# A minibinder for a Streptomyces DUF4232 domain-containing protein

Target, the DUF4232 domain-containing protein: MRIATRFASRTAASSMVVAAALALVGFQAAGQTASAATTKASSVVTCTTANTKLTVTEVSRPINHLLLKATNTGSKPCYAYIAPFLRAGADAQAPLSWAEETTPQAVVTLKPGQSAYAGITTYSPDGEGGAKEKTLGVFFTDRKGSATAKEKTLKLPNGGVFFNSAATVTYWQDNAADALSW

Starting binder: QYLSTNDFAEPMHKLLDLARKYVKEDPKKFKKAIKEMRKVIALFAKQHPKNAPDYTDPFLKQIEKLEKAA

Structure prediction before any mutation:
Amino acid sequence: MRIATRFASRTAASSMVVAAALALVGFQAAGQTASAATTKASSVVTCTTANTKLTVTEVSRPINHLLLKATNTGSKPCYAYIAPFLRAGADAQAPLSWAEETTPQAVVTLKPGQSAYAGITTYSPDGEGGAKEKTLGVFFTDRKGSATAKEKTLKLPNGGVFFNSAATVTYWQDNAADALSW
Amino acid sequence: QYLSTNDFAEPMHKLLDLARKYVKEDPKKFKKAIKEMRKVIALFAKQHPKNAPDYTDPFLKQIEKLEKAA
Repeated sequence: MRIATRFASRTAASSMVVAAALALVGFQAAGQTASAATTKASSVVTCTTANTKLTVTEVSRPINHLLLKATNTGSKPCYAYIAPFLRAGADAQAPLSWAEETTPQAVVTLKPGQSAYAGITTYSPDGEGGAKEKTLGVFFTDRKGSATAKEKTLKLPNGGVFFNSAATVTYWQDNAADALSW
Repeated sequence: QYLSTNDFAEPMHKLLDLARKYVKEDPKKFKKAIKEMRKVIALFAKQHPKNAPDYTDPFLKQIEKLEKAA
């Protein structure tokens, strides 16, 4: 039902709620602009570290992979835009590269309680350098790909995980299998 | 000396970085770095006979590349 355009929702029917909706529709037609479509569009927020629970876990196969899971703990749906910014270790100078070939068909939207997933490749022998890191810093992006305000720091498993210059992270996926398939 | 699967990559990458540094500059140091990598690979394969190839084969491929470039 949602079109790319803004819009009203117009529905007859029940007593107080429908009467209030009919009154709002009539009021809106008289020149006020708090449309039901605008109200509906504004109820979806950006997923951030403030409205999600984040976990990072080791996977046994493939080797050198981690799974990042973000669960919407808020009361509103949220958009998991693009990909997380990840800092491997507290002294990281740059975030992990994004694997842009993993762009999903549509923006991953999390209803309350739903989860998004990102797959992390921690190293490759094609890469250079690296160190064992104890923490993973996580930022969400906004719609334009800019980092949102608050980093969340997670402990890495096994007392630390080796990362090198070849480390990458997928875009957010709506299931773990796609996040780990690449 | 036991080398866990979680602790394999770091020493291998340190040796690989040295091999890359010396491949054109110092044949003695290059050959030494490669020899040490092969020792670590052999030790790991003995300790993890079932799983070793997933960890070691990518490094053996890098060694082969560097030996051709030397």

All structures here are predicted, and every change in binding is a model's assessment of them, not a measurement.

## The Pro125 loop and the Arg61 edge of the target

The first variant puts glutamate in place of the binder's Leu16 (helix 1), which grazes target Pro125, and tyrosine in place of Phe59 (helix 3), which rests against that proline. Predicted binding is essentially unchanged, so the starting design remains the incumbent, the design to beat. Both positions meet Pro125 as before, and gains elsewhere, including a salt bridge from binder Arg20 to target Glu128, may offset a lost hydrogen bond.

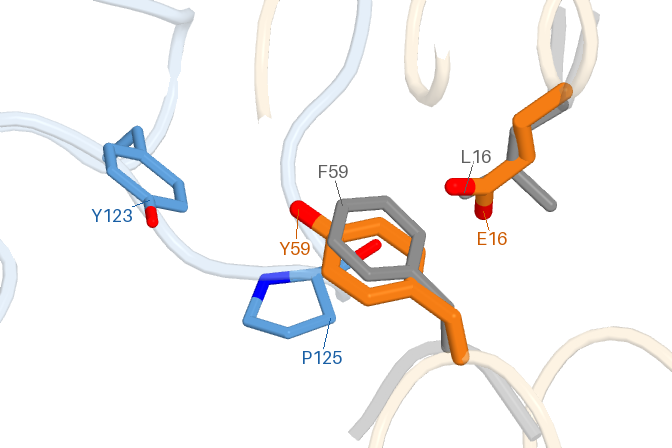
Tyrosine in place of Phe59 and glutamate in place of Leu16 near target Tyr123 and Pro125, with old side chains gray, new ones orange and target residues blue. The close-ups each come from a single predicted structure, whose polar contacts are dashed; the description keeps to bonds found in a majority of the models.

Next, alanine replaces Pro11, a helix 1 residue without lasting target contact, and glutamate replaces Asp54, which forms a salt bridge from helix 3 to target Arg61. The pair is predicted to boost binding greatly and becomes the incumbent. Glu54 keeps the bridge and reaches target Ile63, while binder Asn6 gains contacts with target Lys132, Val161 and Phe162. Longer reach may help, as may removing a proline from a helix, but neither substitution is tested alone.

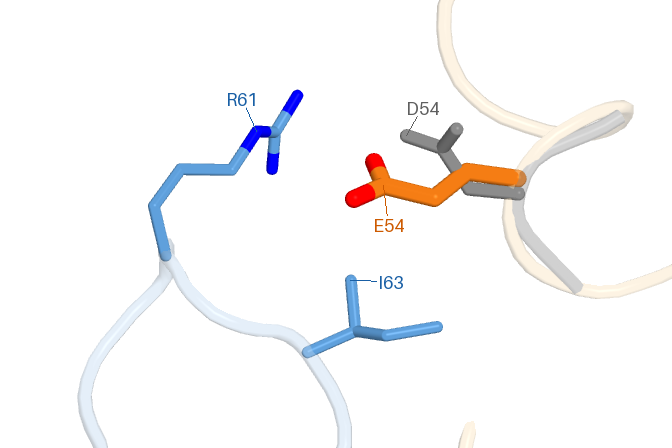
Glutamate in place of Asp54, with target Arg61 and Ile63.

## The target-facing sides of helices 1 and 3

Binder Glu10 lies against target Lys132 and Phe162, and binder Pro58 against target Pro125. Isoleucine in place of Glu10, with serine in place of Pro58, is expected to reduce affinity sharply. The variant cannot be placed reliably on the target, so no contacts explain the loss.

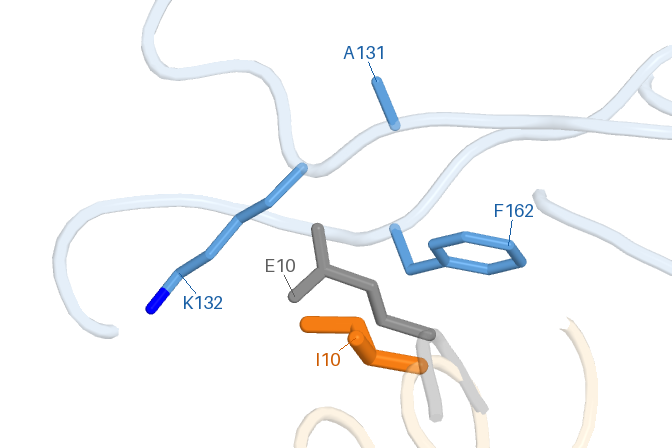
Isoleucine in place of Glu10, with target Ala131, Lys132 and Phe162.

Threonine takes the place of Asp17, which hydrogen-bonds to the backbone of target Gly129, and glutamine that of Tyr55, which leans on target Ile63. This is expected to hurt badly. Thr17 loses hold of the target, while Gln55 still meets Ile63. The missing bond, the missing aromatic ring or both could be responsible.

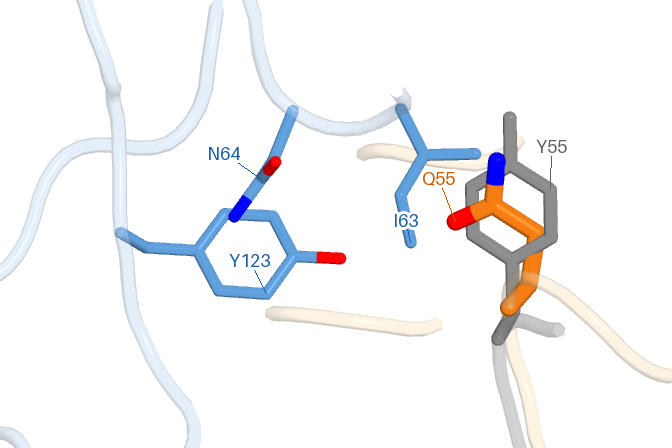
Glutamine in place of Tyr55, with target Ile63, Asn64 and Tyr123.

Isoleucine in place of Glu10, the neighbor of target Lys132 and Phe162, now comes alone. It is predicted to diminish binding severely. Ile10 touches both residues, but binder Asp7 loses its salt bridge to Lys132. A branched hydrocarbon probably cannot hold the lysine in position as a flexible, acidic side chain does.

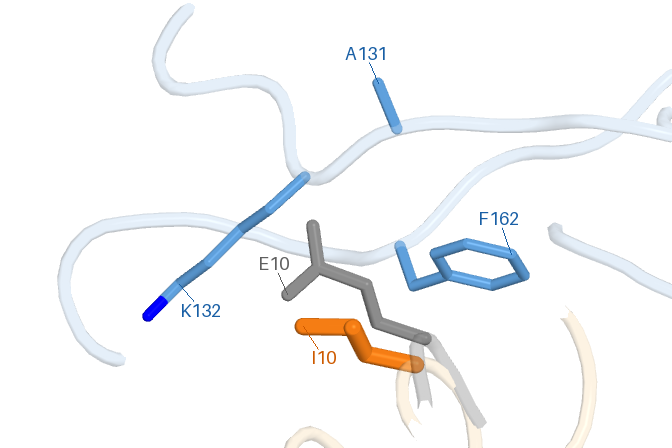
Isoleucine in place of Glu10, beside target Ala131, Lys132 and Phe162.

The binder's Ala9 sits against target Tyr123 and Phe162. Leucine in its place is expected to reduce affinity. Leu9 meets both rings, yet binder His13 loses its hydrogen bonds to target Ser124 and Asn164, suggesting that the added bulk shifts helix 1.

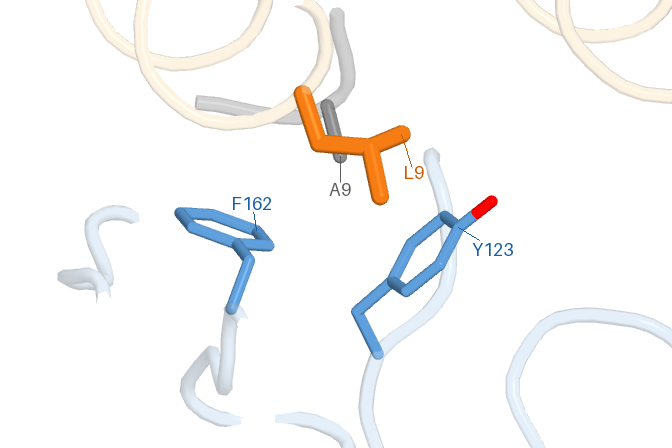
Leucine in place of Ala9, with target Tyr123 and Phe162.

Arginines replace both Asn51, a binder loop residue that brushes target Arg61, and Glu54, which pairs with Arg61 and touches target Ile63. Together they are expected to hurt. Arg51 makes no lasting contact, and Arg54 keeps Ile63 but brings a positive charge close to Arg61, so repulsion is a likely contributor.

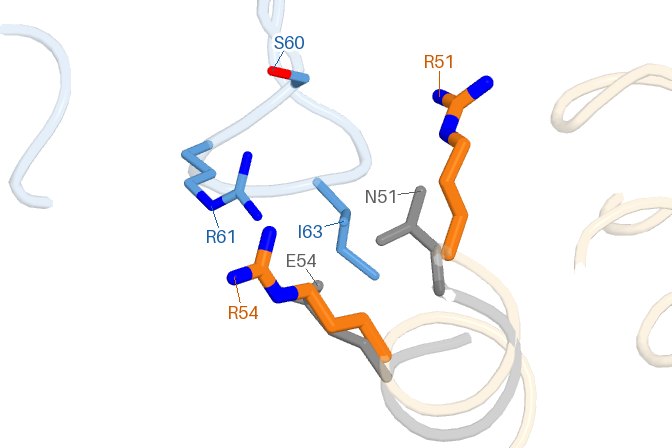
Arginine in place of both Glu54 and Asn51, with target Ser60, Arg61 and Ile63.

## Around target Glu128 and Ile63

Glutamine goes in place of His13, which touches target Pro125 and Phe162 and hydrogen-bonds to target Asn164 and the Ser124 backbone. The substitution is expected to enhance affinity substantially, and joins Ala11 and Glu54 in the incumbent. Gln13 keeps Phe162 and Asn164, but now bonds to the backbone of target Gly127 and lies along target Glu128, while binder Leu16 settles onto Pro125. A flexible amide seems to fit this loop better than a rigid ring.

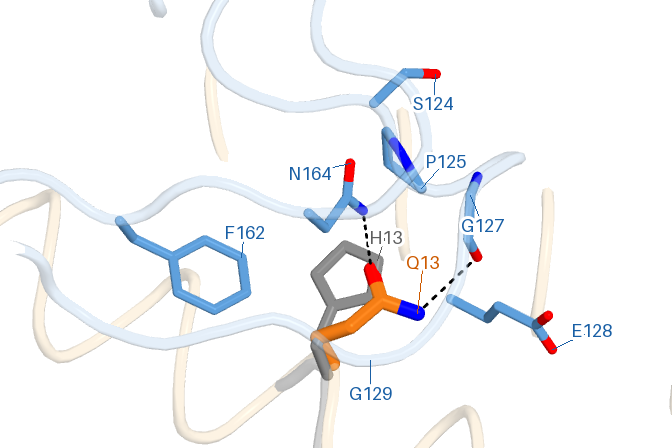
Glutamine in place of His13, with target Ser124, Pro125, Gly127, Glu128, Gly129, Phe162 and Asn164.

Methionine in place of Tyr55, which rests on target Ile63, is predicted to diminish binding. Met55 preserves that contact, though binder Asn6 parts from target Lys132. Hydrophobicity alone appears insufficient here, and the broad ring may seat the binder better.

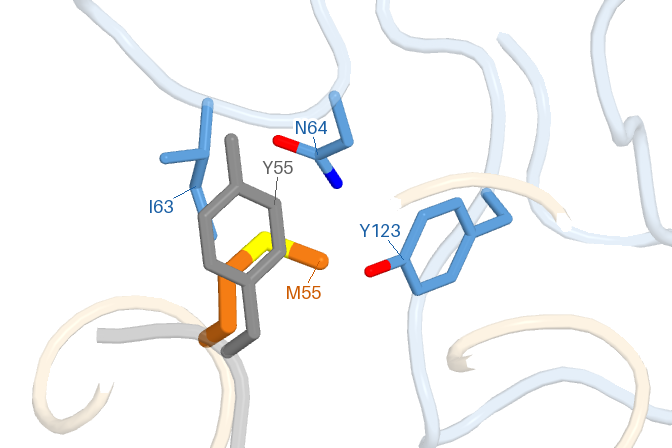
Methionine in place of Tyr55, with target Ile63, Asn64 and Tyr123.

Another variant has isoleucine in place of Asp17, now touching target Glu128 as well as Gly129, and tyrosine in place of Glu54, the partner of target Arg61 and Ile63. It is expected to reduce affinity steeply. Tyr54 keeps both partners, trading the salt bridge for a hydrogen bond. Ile17 only skims Gly129, and binder Gln13 lets go of target Gly127 and Glu128, so a loosened hold on that loop may contribute.

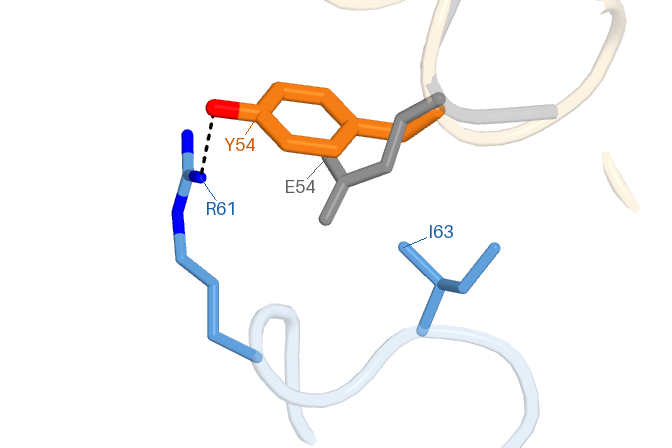
Tyrosine in place of Glu54, with target Arg61 and Ile63.

Lysine in place of Asp17 alters the contact with target Glu128 and Gly129 on its own. It is expected to hurt. Lys17 finds no stable partner despite the nearby glutamate, and binder Gln13 loses target Gly127, Glu128 and Asn164, bonding to Ser124 instead. The short aspartate probably accepts a backbone hydrogen bond that steadies the loop, which lysine cannot do.

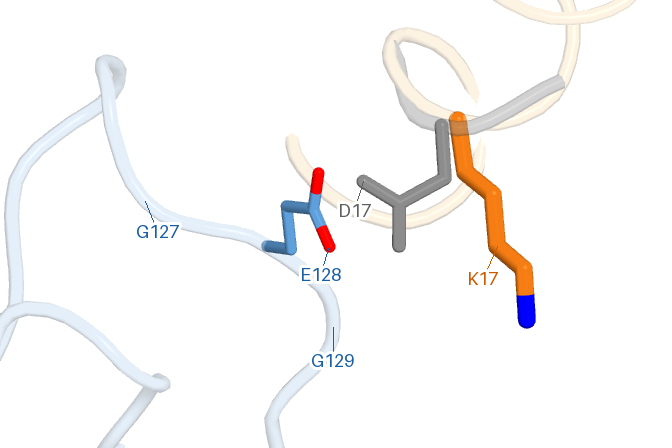
Lysine in place of Asp17, with target Gly127, Glu128 and Gly129.

Glutamine in place of Glu54 removes the charge facing target Arg61 and Ile63. Predicted affinity stays about level, and the incumbent keeps its glutamate. Gln54 retains only Ile63, which suggests that the salt bridge is dispensable when the side chain's shape is preserved.

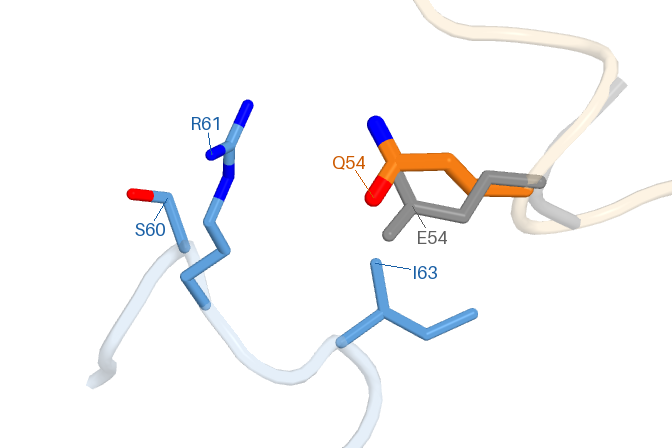
Glutamine in place of Glu54, with target Ser60, Arg61 and Ile63.

## The binder's periphery and contact face

Lysine replaces Glu25 in helix 1 and aspartate replaces Glu36 in helix 2, where neither original residue keeps contact with the target. The pair is expected neither to help nor to hurt, and is not carried forward. Both new side chains stay off the interface, the likely reason they matter so little.

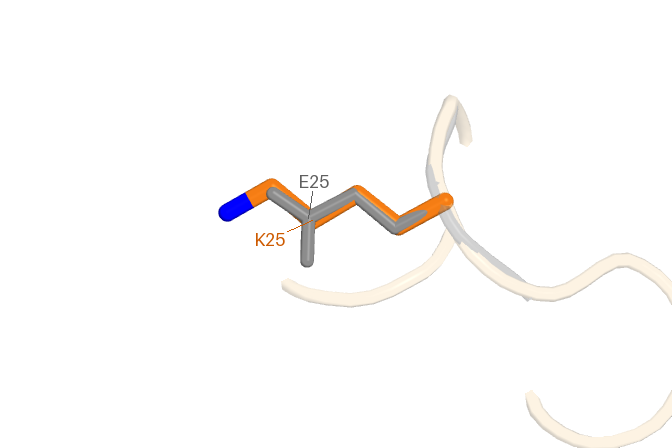
Lysine in place of Glu25, with no target residue near enough to draw.

Binder Asp7 forms a salt bridge with target Lys132, and binder Ala9 faces target Tyr123 and Phe162. Tyrosine in place of Asp7, with methionine in place of Ala9, is predicted to diminish binding drastically. No trustworthy bound arrangement emerges, so lost charge pairing and crowding remain conjectures.

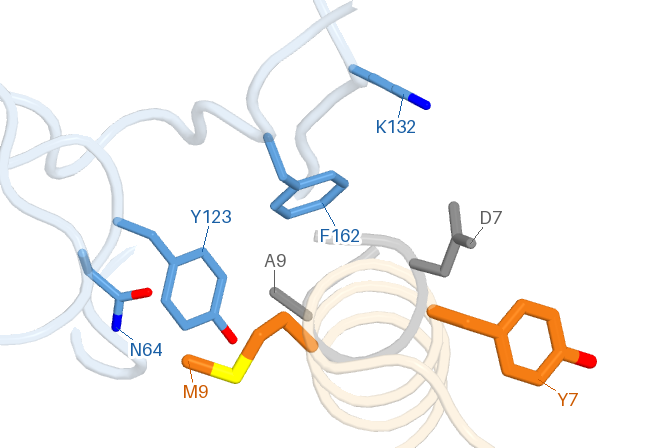
Methionine in place of Ala9 and tyrosine in place of Asp7, with target Asn64, Tyr123, Lys132 and Phe162.

Tryptophans replace Ala9, beside target Tyr123 and Phe162, and Pro58, beside target Pro125. This variant is expected to hurt severely. The model cannot settle where the binder sits, plausibly because one or both large rings lack room.

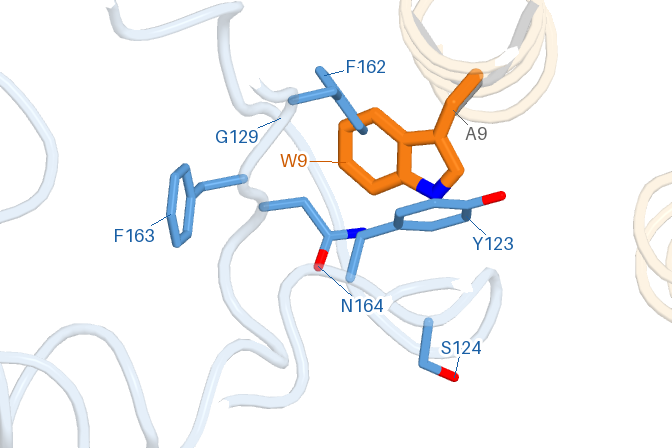
Tryptophan in place of Ala9, overlaid on the incumbent's pose, with target Tyr123, Ser124, Gly129, Phe162, Phe163 and Asn164.

Tyrosine replaces Arg20, which hydrogen-bonds to the backbone of target Pro125 and Gly127, and proline replaces Glu54, next to target Arg61 and Ile63. The combination is expected to reduce affinity greatly. Tyr20 makes no lasting contact, and Pro54 keeps only Ile63. Lost backbone bonds and strain in helix 3 are both possible causes.

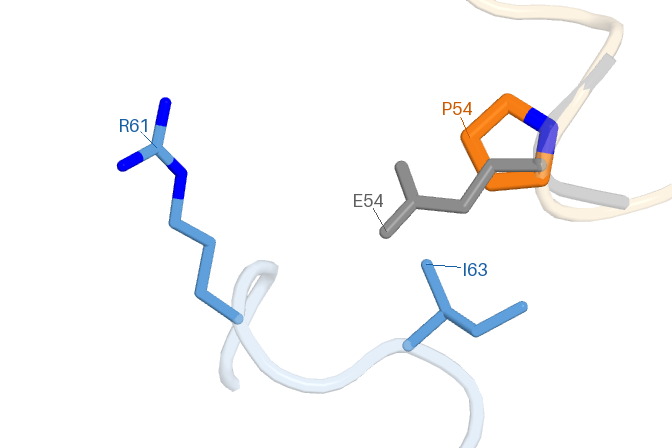
Proline in place of Glu54, with target Arg61 and Ile63.

Isoleucine in place of Ala9, against target Tyr123 and Phe162, is predicted to diminish binding sharply. Ile9 touches both rings, but binder Glu10 slips off target Lys132 and binder Gln13 off target Glu128. Bulk branching close to the backbone probably keeps helix 1 from seating properly.

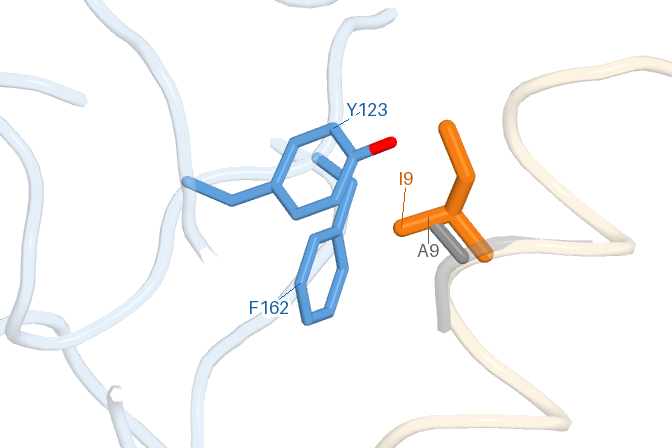
Isoleucine in place of Ala9, with target Tyr123 and Phe162.

## The whole interface

The best design carries alanine in place of Pro11, glutamine in place of His13 and glutamate in place of Asp54. Together they are predicted to boost binding greatly over the start, and the interface is modelled with confidence.

Final binder: QYLSTNDFAEAMQKLLDLARKYVKEDPKKFKKAIKEMRKVIALFAKQHPKNAPEYTDPFLKQIEKLEKAA

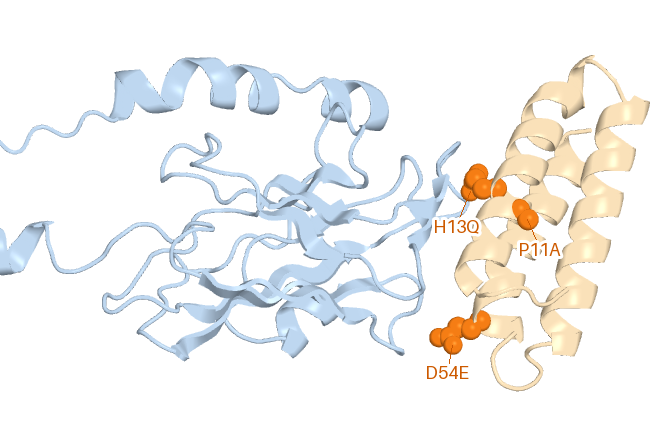
The final complex, with the target pale blue, the binder pale orange and the substituted Ala11, Gln13 and Glu54 as orange spheres.

On helix 1, the predictions favor a small alanine at position 9 against target Tyr123 and Phe162, and glutamate at 10 beside target Lys132. The target loop from Pro125 to Gly129 appears to want polar side chains that bond to its backbone, notably glutamine at 13 and aspartate at 17. Binder Asp7, Ala11 and Arg20 also look worth keeping, though their evidence comes only from paired substitutions.

On helix 3, the predictions favor tyrosine at 55 and glutamate or glutamine at 54 against target Ile63, while binder Pro58, Phe59 and Gln62 cover target Pro125. They argue against larger residues at 9, isoleucine at 10, lysine at 17 and loss of the ring at 55, and less certainly against arginine, tyrosine or proline at 54.